The target is Darcynin, a bacterial protein.

Target sequence: MPIDNPPVTAFLLVKTTPEWLALTPEERADAFAAQVVPAIEAKTAGVRSRFYDTEFYSARVTDVWVWEADDHHAYQLLIDALRETPFWDRYFEIVDLLVGTENGYARTYGLDPLATIAT

Starting minibinder: SRAALRAAVEKDLRISLPWVSDPKVIDRLFDAFLAVAEAGDEASRRAALEKVEEEPYGDSEVDAIEKQVRRFQRKRAAAQ

In silico complex, binder last:
């Protein structure tokens, strides 16, 4: 059982499948709104996300869904709900899922963040 | 095989519970998965889940085990 329950960031790296590519842009929007959003909407308490198109930069990973969760429980409720949608099983292949803590090294050792941007 | 099942269950558990890295904890969660999956009736399933709720496990671990058993059972049904 974790004693520390920090905020986490998840990077969900995916690639579109032939089934997704066969849909028109309108059909894609409709499928997402009808089949993905409702399943996860009730599980977004304490979670924020940004969705990035990466297809022009990588053939292997076409999109990255970045999730910021306030704690482990918020992450789990969201990700487990998403895994039960066609997003996970039909429309996208999961290339990788990376989960981490922002500036975890610095926090562990009582240091300033390693990636601090100075003027 | 048991080794193959263990590997598949660990992979799924790490998706839901990425903060759990200790192999000994993973082994205990796998044993809990088996107990829930092998329960022969609703009362036995409920009893197995209640044991997962005891220390050192919390609500996140209970949820992960239950959902993983459901996913596993769905995959077996679909393969038939």
């Amino acid at each position: 059982m974790p004693i520390d329950n920090p905020p986490v960031t998840a990077f969900l790296l995916v690639k579109t499948t032939p089934e997704w590519l066969a849909l028109t842009p309108e059909e894609r929007a409709d499928a997402f709104a009808a089949q993905v959003v409702p399943a996860i909407e009730a599980k977004t308490a304490g979670v924020r996300s940004r969705f990035y198109d990466t297809e022009f930069y990588s053939a292997r990973v076409t999109d990255v869904w970045v999730w910021e969760a306030d704690d482990h429980h918020a992450y789990q409720l969201l990700i487990d709900a998403l895994r039960e949608t066609p997003f996970w099983d039909r429309y996208f292949e999961i290339v990788d899922l990376l989960v981490g803590t922002e500036n975890g090294y610095a926090r562990t050792y009582g240091l300033d963040p390693l990636a601090t941007i100075a003027t | 095989s048991r080794a193959a099942l263990r590997a598949a269950v660990e992979k799924d558990l790490r998706i839901s519970l990425p903060w759990v890295s200790d192999p000994k904890v993973i082994d205990r969660l796998f044993d809990a998965f088996l107990a829930v999956a092998e329960a022969g009736d609703e009362a036995s399933r409920r009893a197995a889940l209640e044991k997962v709720e005891e220390e050192p496990y919390g609500d996140s671990e209970v949820d992960a085990i239950e959902k993983q058993v459901r996913r596993f059972q769905r995959k077996r049904a679909a393969a038939q």

All structures here are computed, and each statement about binding is a prediction drawn from a modelled interface, not a measurement.

The first mutant changes serine 60 to leucine in helix 4 of the binder, and predicted binding is essentially unchanged. Neither version has a reliable placement on the target, so there are no contacts to compare. The starting design remains the current lead.

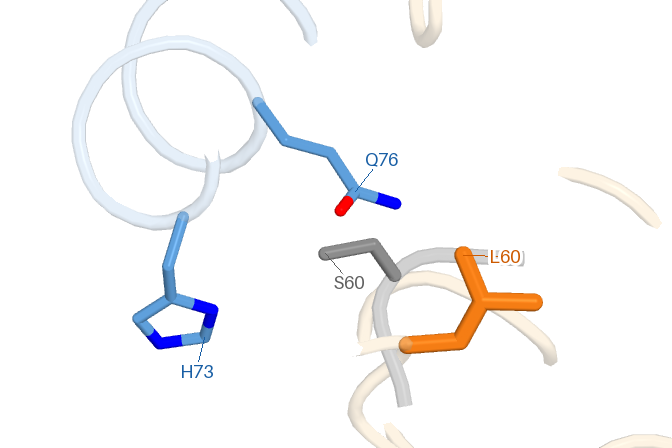
Serine 60 to leucine, with the old side chain in gray, the new one in orange, and target His73 and Gln76 in blue. In every panel, a dashed line is a polar contact in that particular model; only those that persist from model to model count as bonds in the text.

The next mutant combines isoleucine 15 to tyrosine and serine 16 to arginine in helix 1 with leucine 17 to tyrosine in the following loop. Predicted binding is reduced. Three consecutive side chains become bulkier, but with the binder's position still uncertain, the loss cannot be traced to any one of them.

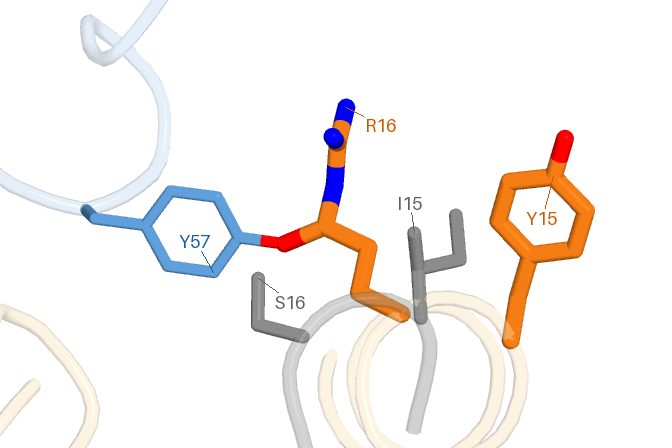
Isoleucine 15 to tyrosine and serine 16 to arginine near target Tyr57, with the old binder laid onto the new pose.

In helix 4, glutamate 61 to methionine, arginine 71 to glutamate and arginine 74 to asparagine together are predicted to weaken binding. They remove two charges and reverse another, though no dependable interface shows which change matters.

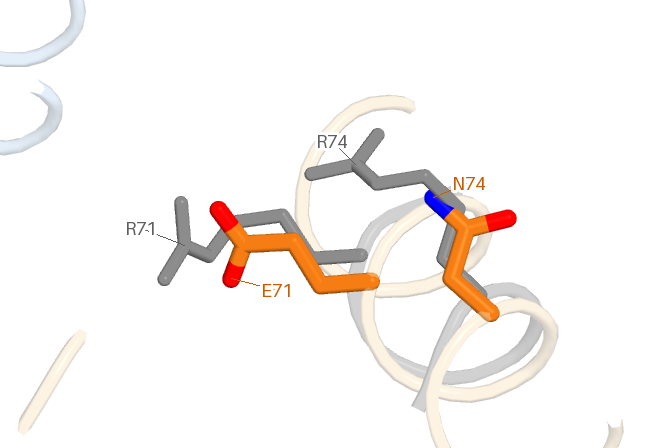
Arginine 71 to glutamate and arginine 74 to asparagine, with the old binder overlaid on the new pose and no target residue near enough to draw.

Changing proline 18 to methionine, in the loop after helix 1, reduces predicted binding. Proline restricts the backbone, so its replacement may loosen the loop, but the docking is too uncertain to confirm this.

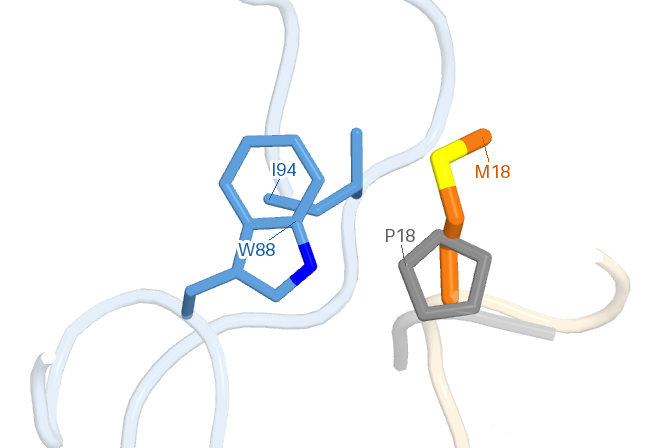
Proline 18 to methionine near target Trp88 and Ile94, with the old binder superimposed on the new pose.

With glutamate 61 to isoleucine in helix 4, predicted binding stays about the same. Trading an acid for a hydrophobic side chain leaves the binder without a settled position, and the substitution is not kept.

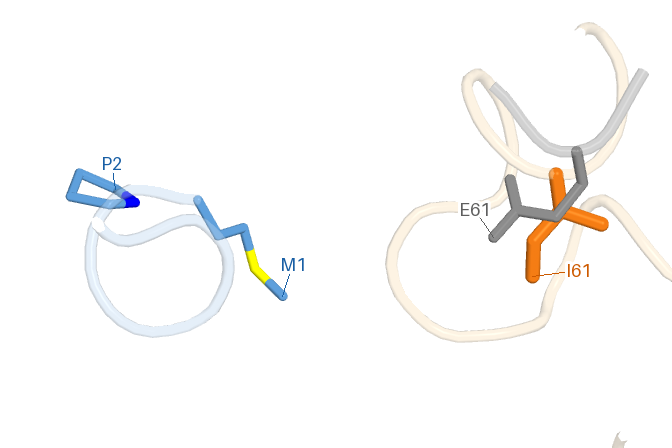
Glutamate 61 to isoleucine, shown with target Met1 and Pro2.

Two loop substitutions, tryptophan 19 to isoleucine and glycine 58 to phenylalanine, come with glutamate 55 to tryptophan in helix 3. This mutant is predicted to bind more weakly. One loop loses an aromatic ring and the other a flexible glycine, but there are no trustworthy contacts to explain the result.

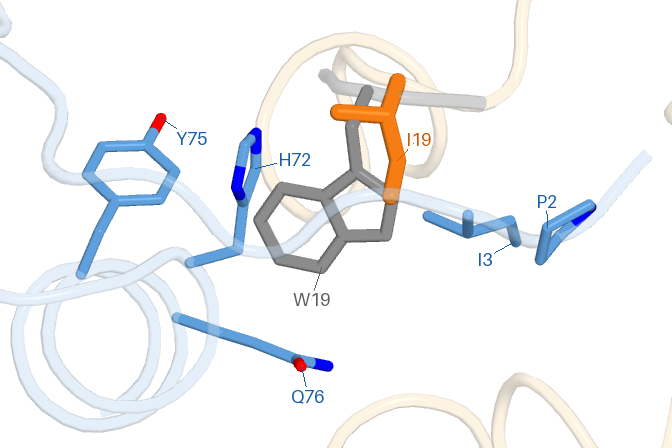
Tryptophan 19 to isoleucine, shown with target Pro2, Ile3, His72, Tyr75 and Gln76.

Isoleucine 15 to glutamate in helix 1, joined by alanine 64 to glutamine and arginine 71 to valine in helix 4, lowers predicted binding. The complex is poorly defined before and after, so the cause is unresolved. The starting design is still the current lead.

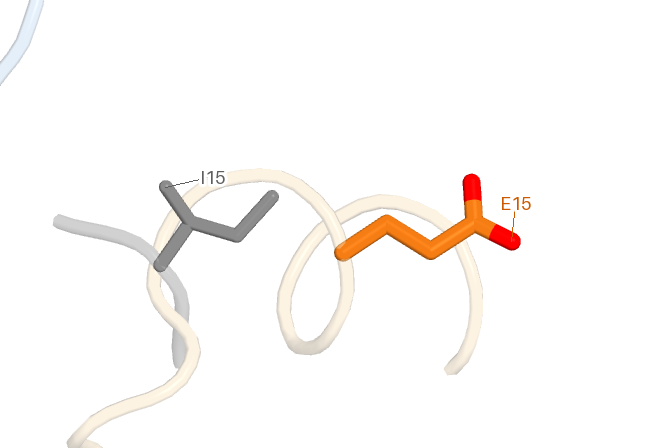
Isoleucine 15 to glutamate, with the old binder laid onto the new pose and no target residue within drawing range.

Substituting tyrosine 57 to tryptophan, in the loop before helix 4, is predicted to strengthen binding. The binder now takes a defined position on the target, yet its Trp57 makes no lasting contact there. The larger ring may help organize the binder itself, although the contacts do not account for the gain. This mutant becomes the current lead.

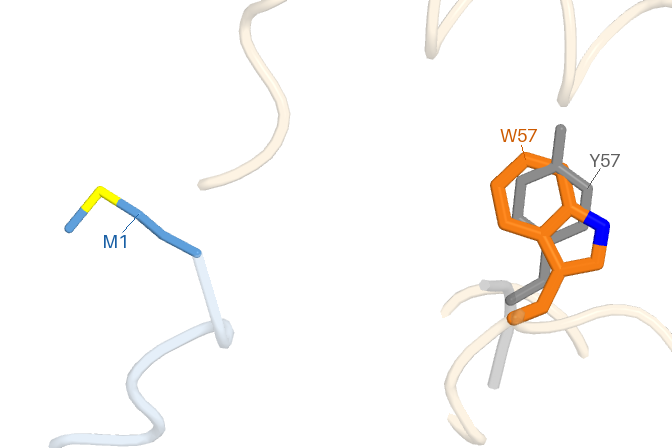
Tyrosine 57 to tryptophan in the binder, shown with target Met1.

On this background, proline 18 to leucine in the loop after helix 1 sharply reduces predicted binding. In the current lead, Pro18 rests against target Tyr75 and Val99; with leucine, the binder can no longer be placed reliably. The compact proline ring probably both fits this hydrophobic patch and shapes the loop, which would agree with the earlier methionine result.

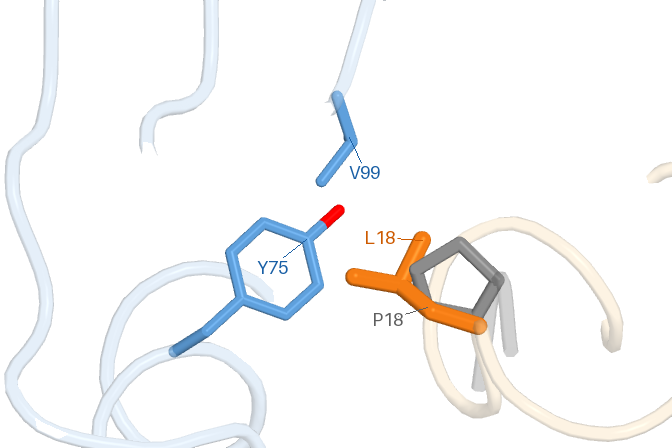
Proline 18 to leucine beside target Tyr75 and Val99.

In the same loop, leucine 17 to glutamate is predicted to weaken binding greatly. Binder Leu17 only grazes target Gln76, yet the mutant loses its defined docking. So slight a contact explains little, and the leucine may instead support the loop in a way that a charged side chain cannot.

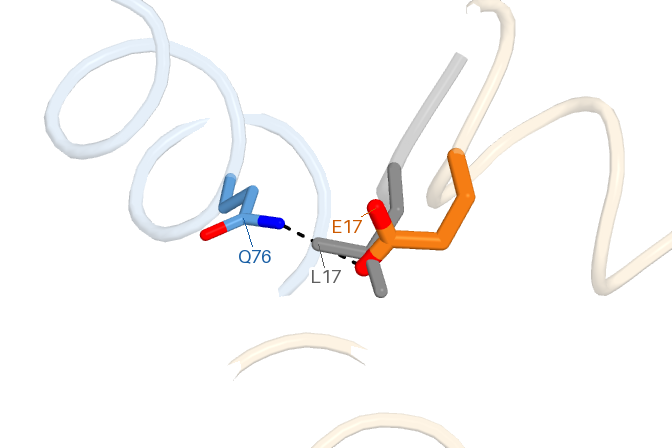
Leucine 17 to glutamate beside target Gln76.

Changing lysine 67 to tyrosine in helix 4 improves predicted binding. The lysine lies against target Asp80 and Glu84 and forms a salt bridge with Glu84. Tyrosine keeps both neighbours and replaces the salt bridge with a hydrogen bond. A broad, rigid ring with a hydroxyl donor seems to suit this acidic stretch better than a flexible positive side chain. Tyr67 joins Trp57 in the current lead.

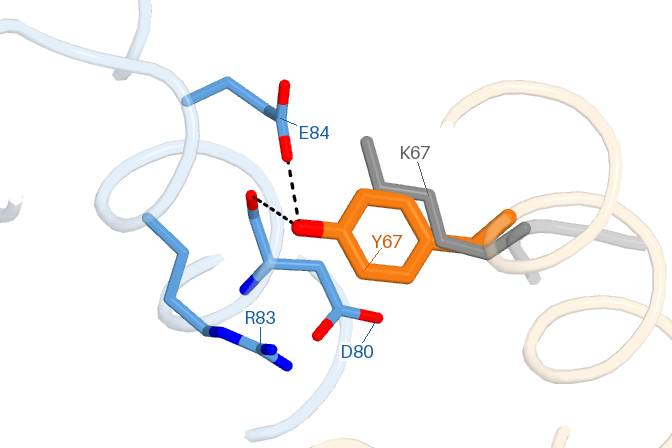
Lysine 67 to tyrosine, shown with target Asp80, Arg83 and Glu84.

The next mutant carries proline 56 to glycine in the loop before helix 4, plus serine 60 to leucine and glutamine 68 to threonine within that helix. Predicted binding is greatly improved. Binder Ser60 has both a side-chain and a backbone hydrogen bond to target Gln76. Leu60 keeps the backbone bond and settles against target His72, His73 and Gln76, while binder positions 56 and 68 have no persistent target contact before or after.

Elsewhere, binder Ser16 gains a backbone hydrogen bond to target Gln76, binder Leu17 eases away from that glutamine, and binder Asp63 loses a hydrogen bond to target His73. The leucine's packing is a plausible contributor, but it arrives with two other changes and made little difference alone in the starting design, so it cannot take sole credit. All three substitutions pass into the current lead.

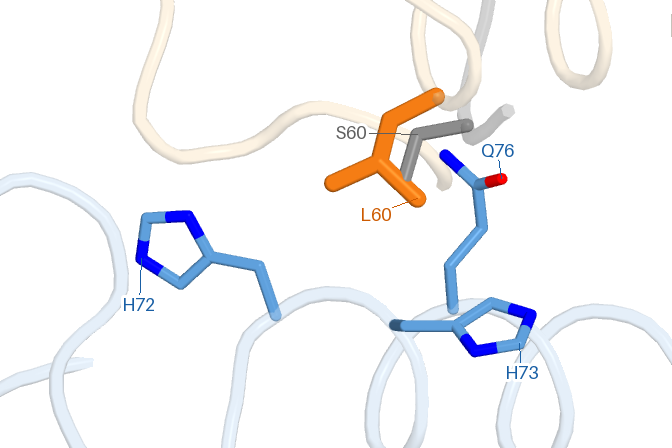
Serine 60 to leucine, shown with target His72, His73 and Gln76.

Tyrosine 67 to arginine, in helix 4, is predicted to weaken binding. In the current lead, Tyr67 spans target Asp80, Arg83 and Glu84, hydrogen bonding to Glu84 and the backbone of Asp80. Arginine forms a salt bridge with Asp80 but gives up the other two residues, and binder Ser16 loses its hydrogen bond to target Arg83. The charge pair apparently does not make up for the ring's wider coverage.

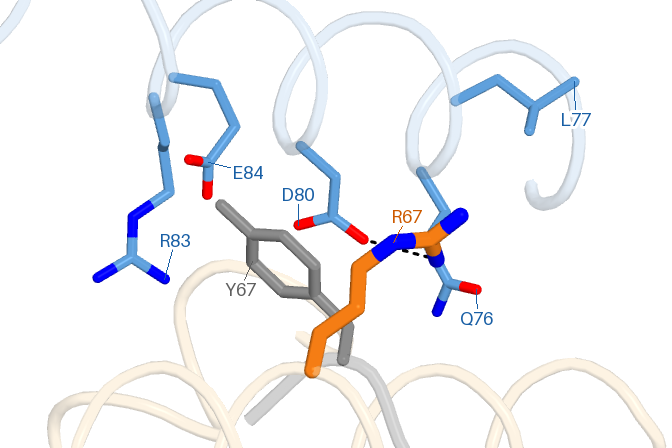
Tyrosine 67 to arginine, shown with target Gln76, Leu77, Asp80, Arg83 and Glu84.

With alanine 64 to isoleucine in helix 4, predicted binding falls steeply. The alanine just brushes target Gln76, and the mutant has no dependable placement. Position 64 lies between binder Leu60 and Tyr67 on the same helical face, where a larger, branched side chain may hold the two proteins apart.

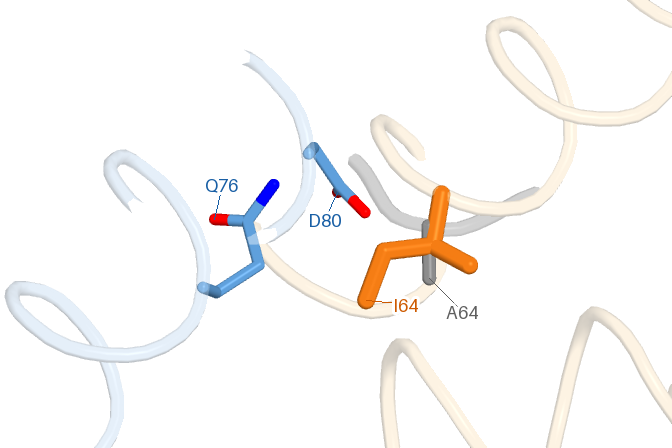
Alanine 64 to isoleucine near target Gln76 and Asp80.

Lysine 24 to glutamate in helix 2 is combined with leucine 60 to aspartate and tyrosine 67 to lysine in helix 4, and predicted binding is much reduced. Binder position 24 has no stable target contact in either form. Asp60 hydrogen bonds to target His73 but loses the leucine's packing against His72, while Lys67 reaches only target Asp80.

The binder's Ser16 also loses its backbone bond to target Gln76, although its Asp12, Ile15 and Pro18 pick up contacts with target Arg83, Ile94 and Leu97, respectively. Thinner packing along helix 4 is a likely cause, but the substitutions are not separated here.

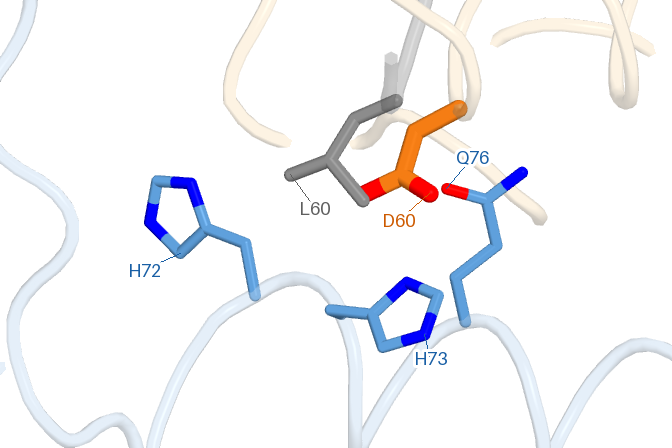
Leucine 60 to aspartate, shown with target His72, His73 and Gln76.

Aspartate 12 to tryptophan in helix 1, together with aspartate 63 to glutamine and arginine 71 to glutamine in helix 4, is predicted to weaken binding severely. The salt bridge from binder Asp12 to target Arg83 gives way to a glancing contact. Binder position 71 trades packing against that arginine for a hydrogen bond to target Glu84, and position 63 stays at the fringe of the interface. Binder Tyr67 also loses its bond to the backbone of target Asp80. Several of these changes could contribute.

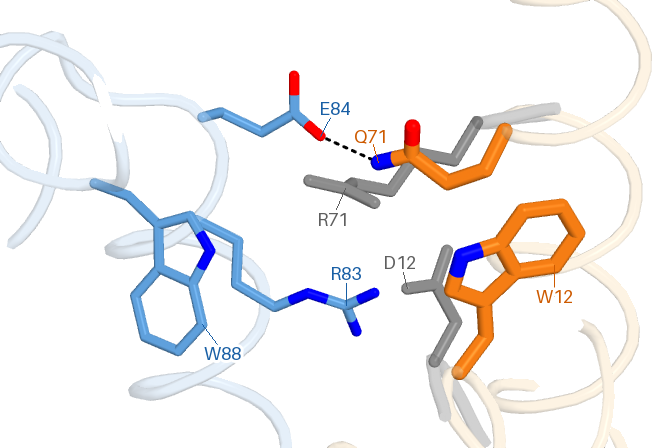
Arginine 71 to glutamine and aspartate 12 to tryptophan, shown with target Arg83, Glu84 and Trp88.

Made alone in helix 1, aspartate 12 to tryptophan greatly reduces predicted binding. The neutral ring only skims target Arg83 and cannot replace the salt bridge. This substitution is thus enough for a large loss without the two glutamines, which suggests that the charge pair is an important anchor.

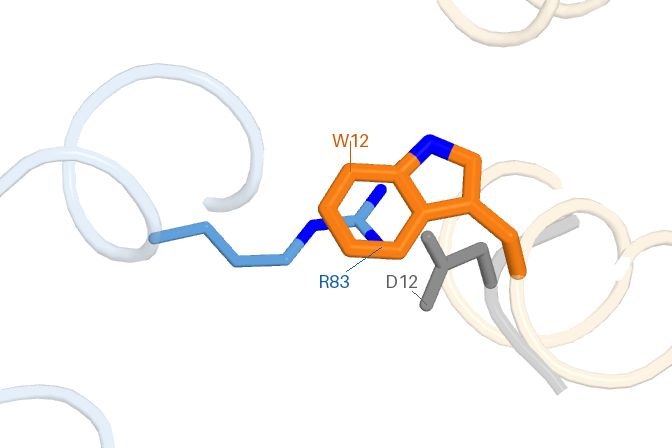
Aspartate 12 to tryptophan beside target Arg83.

Another mutant brings together serine 16 to glutamate in helix 1, tryptophan 19 to phenylalanine in the following loop, and tyrosine 67 to asparagine in helix 4. Its predicted binding is far weaker. Binder Ser16 hydrogen bonds to both target Asp80 and Arg83, whereas glutamate pairs with Arg83 but puts a negative charge beside Asp80. Binder Phe19 keeps target His72 and meets Pro2 but loses Tyr75, and the short Asn67 retains only packing against target Asp80. Charge repulsion and lost aromatic contact may both play a part.

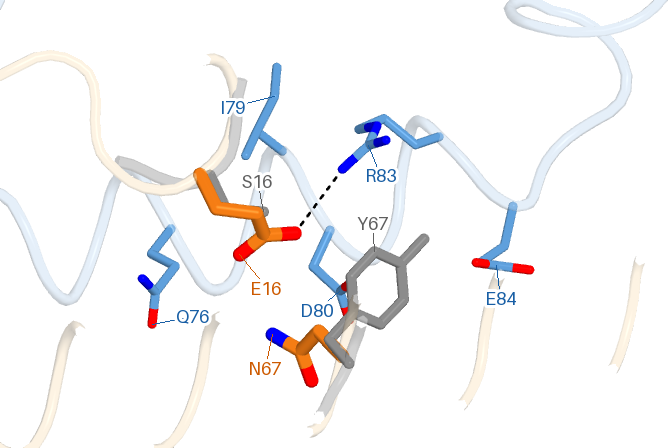
Serine 16 to glutamate and tyrosine 67 to asparagine, shown with target Gln76, Ile79, Asp80, Arg83 and Glu84.

Combining aspartate 12 to leucine in helix 1, leucine 17 to serine in the adjoining loop and arginine 74 to leucine in helix 4 causes a large drop in predicted binding. In the current lead, Asp12 and Arg74 form salt bridges with target Arg83 and Glu84, respectively, and Leu17 lightly meets target Gln76. Leucine can make neither bridge, which may be why the mutant has no settled position, though the loop change could also matter.

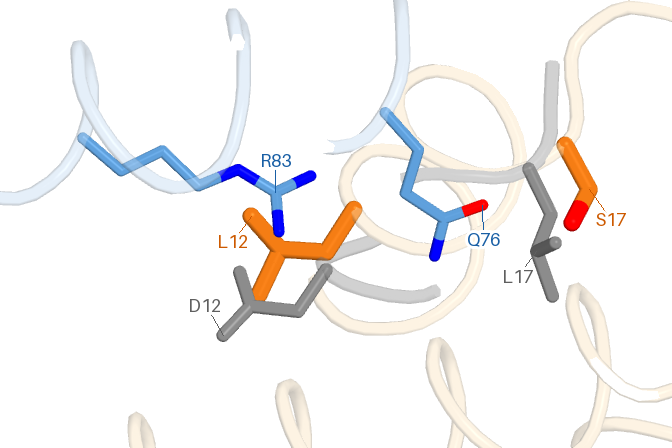
Aspartate 12 to leucine and leucine 17 to serine, shown with target Gln76 and Arg83.

The best design overall carries proline 56 to glycine, tyrosine 57 to tryptophan, serine 60 to leucine, lysine 67 to tyrosine and glutamine 68 to threonine. Its predicted binding is far stronger than that of the starting design, and its interface is modelled with confidence.

Final sequence: SRAALRAAVEKDLRISLPWVSDPKVIDRLFDAFLAVAEAGDEASRRAALEKVEEEGWGDLEVDAIEYTVRRFQRKRAAAQ

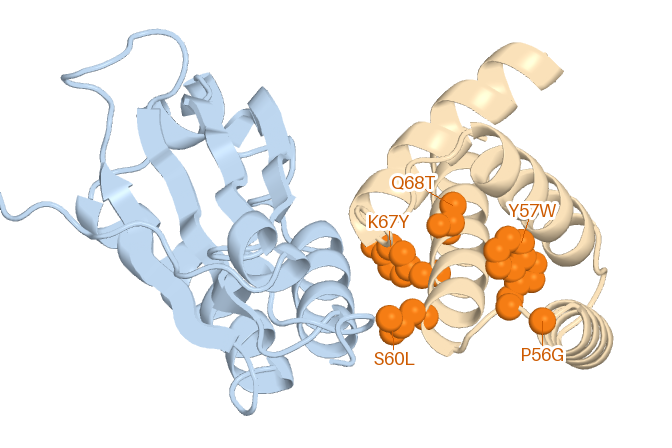
The whole final complex, with the target in pale blue, the binder in pale orange, and side chains that differ from the start as orange spheres.

The predictions favor a binder that covers the target's helical surface from His72 to Glu84 with both packing and matched charges. In binder helix 1, this means an acid at position 12 for target Arg83, and a small, neutral hydrogen-bonding residue at 16 that can serve both target Asp80 and Arg83. Hydrophobic residues sit alongside: binder Ile15 against target Arg83, Trp88 and Leu97, binder Pro18 against target Tyr75 and Val99, and binder Trp19 against target His72 and Tyr75. Backbone hydrogen bonds tie binder positions 15 and 16 to target Tyr75 and Gln76.

In binder helix 4, the models favor leucine at 60 against the target's His72 and His73, a small residue at 64, and tyrosine over lysine or arginine at 67. Binder Arg74 pairs with target Glu84, and binder Arg71 lies against target Arg83 despite their like charges. Tryptophan is preferred at binder loop position 57, apparently for indirect reasons. The preferences at binder positions 15, 16, 19, 56, 60, 68, 71 and 74 are less certain because they rest on combined substitutions.

The predictions argue against removing the binder's acid at 12, placing a charge at 17, replacing Pro18, adding bulk at 64 or giving up the ring at 67, and more tentatively against acids at 16 and 60.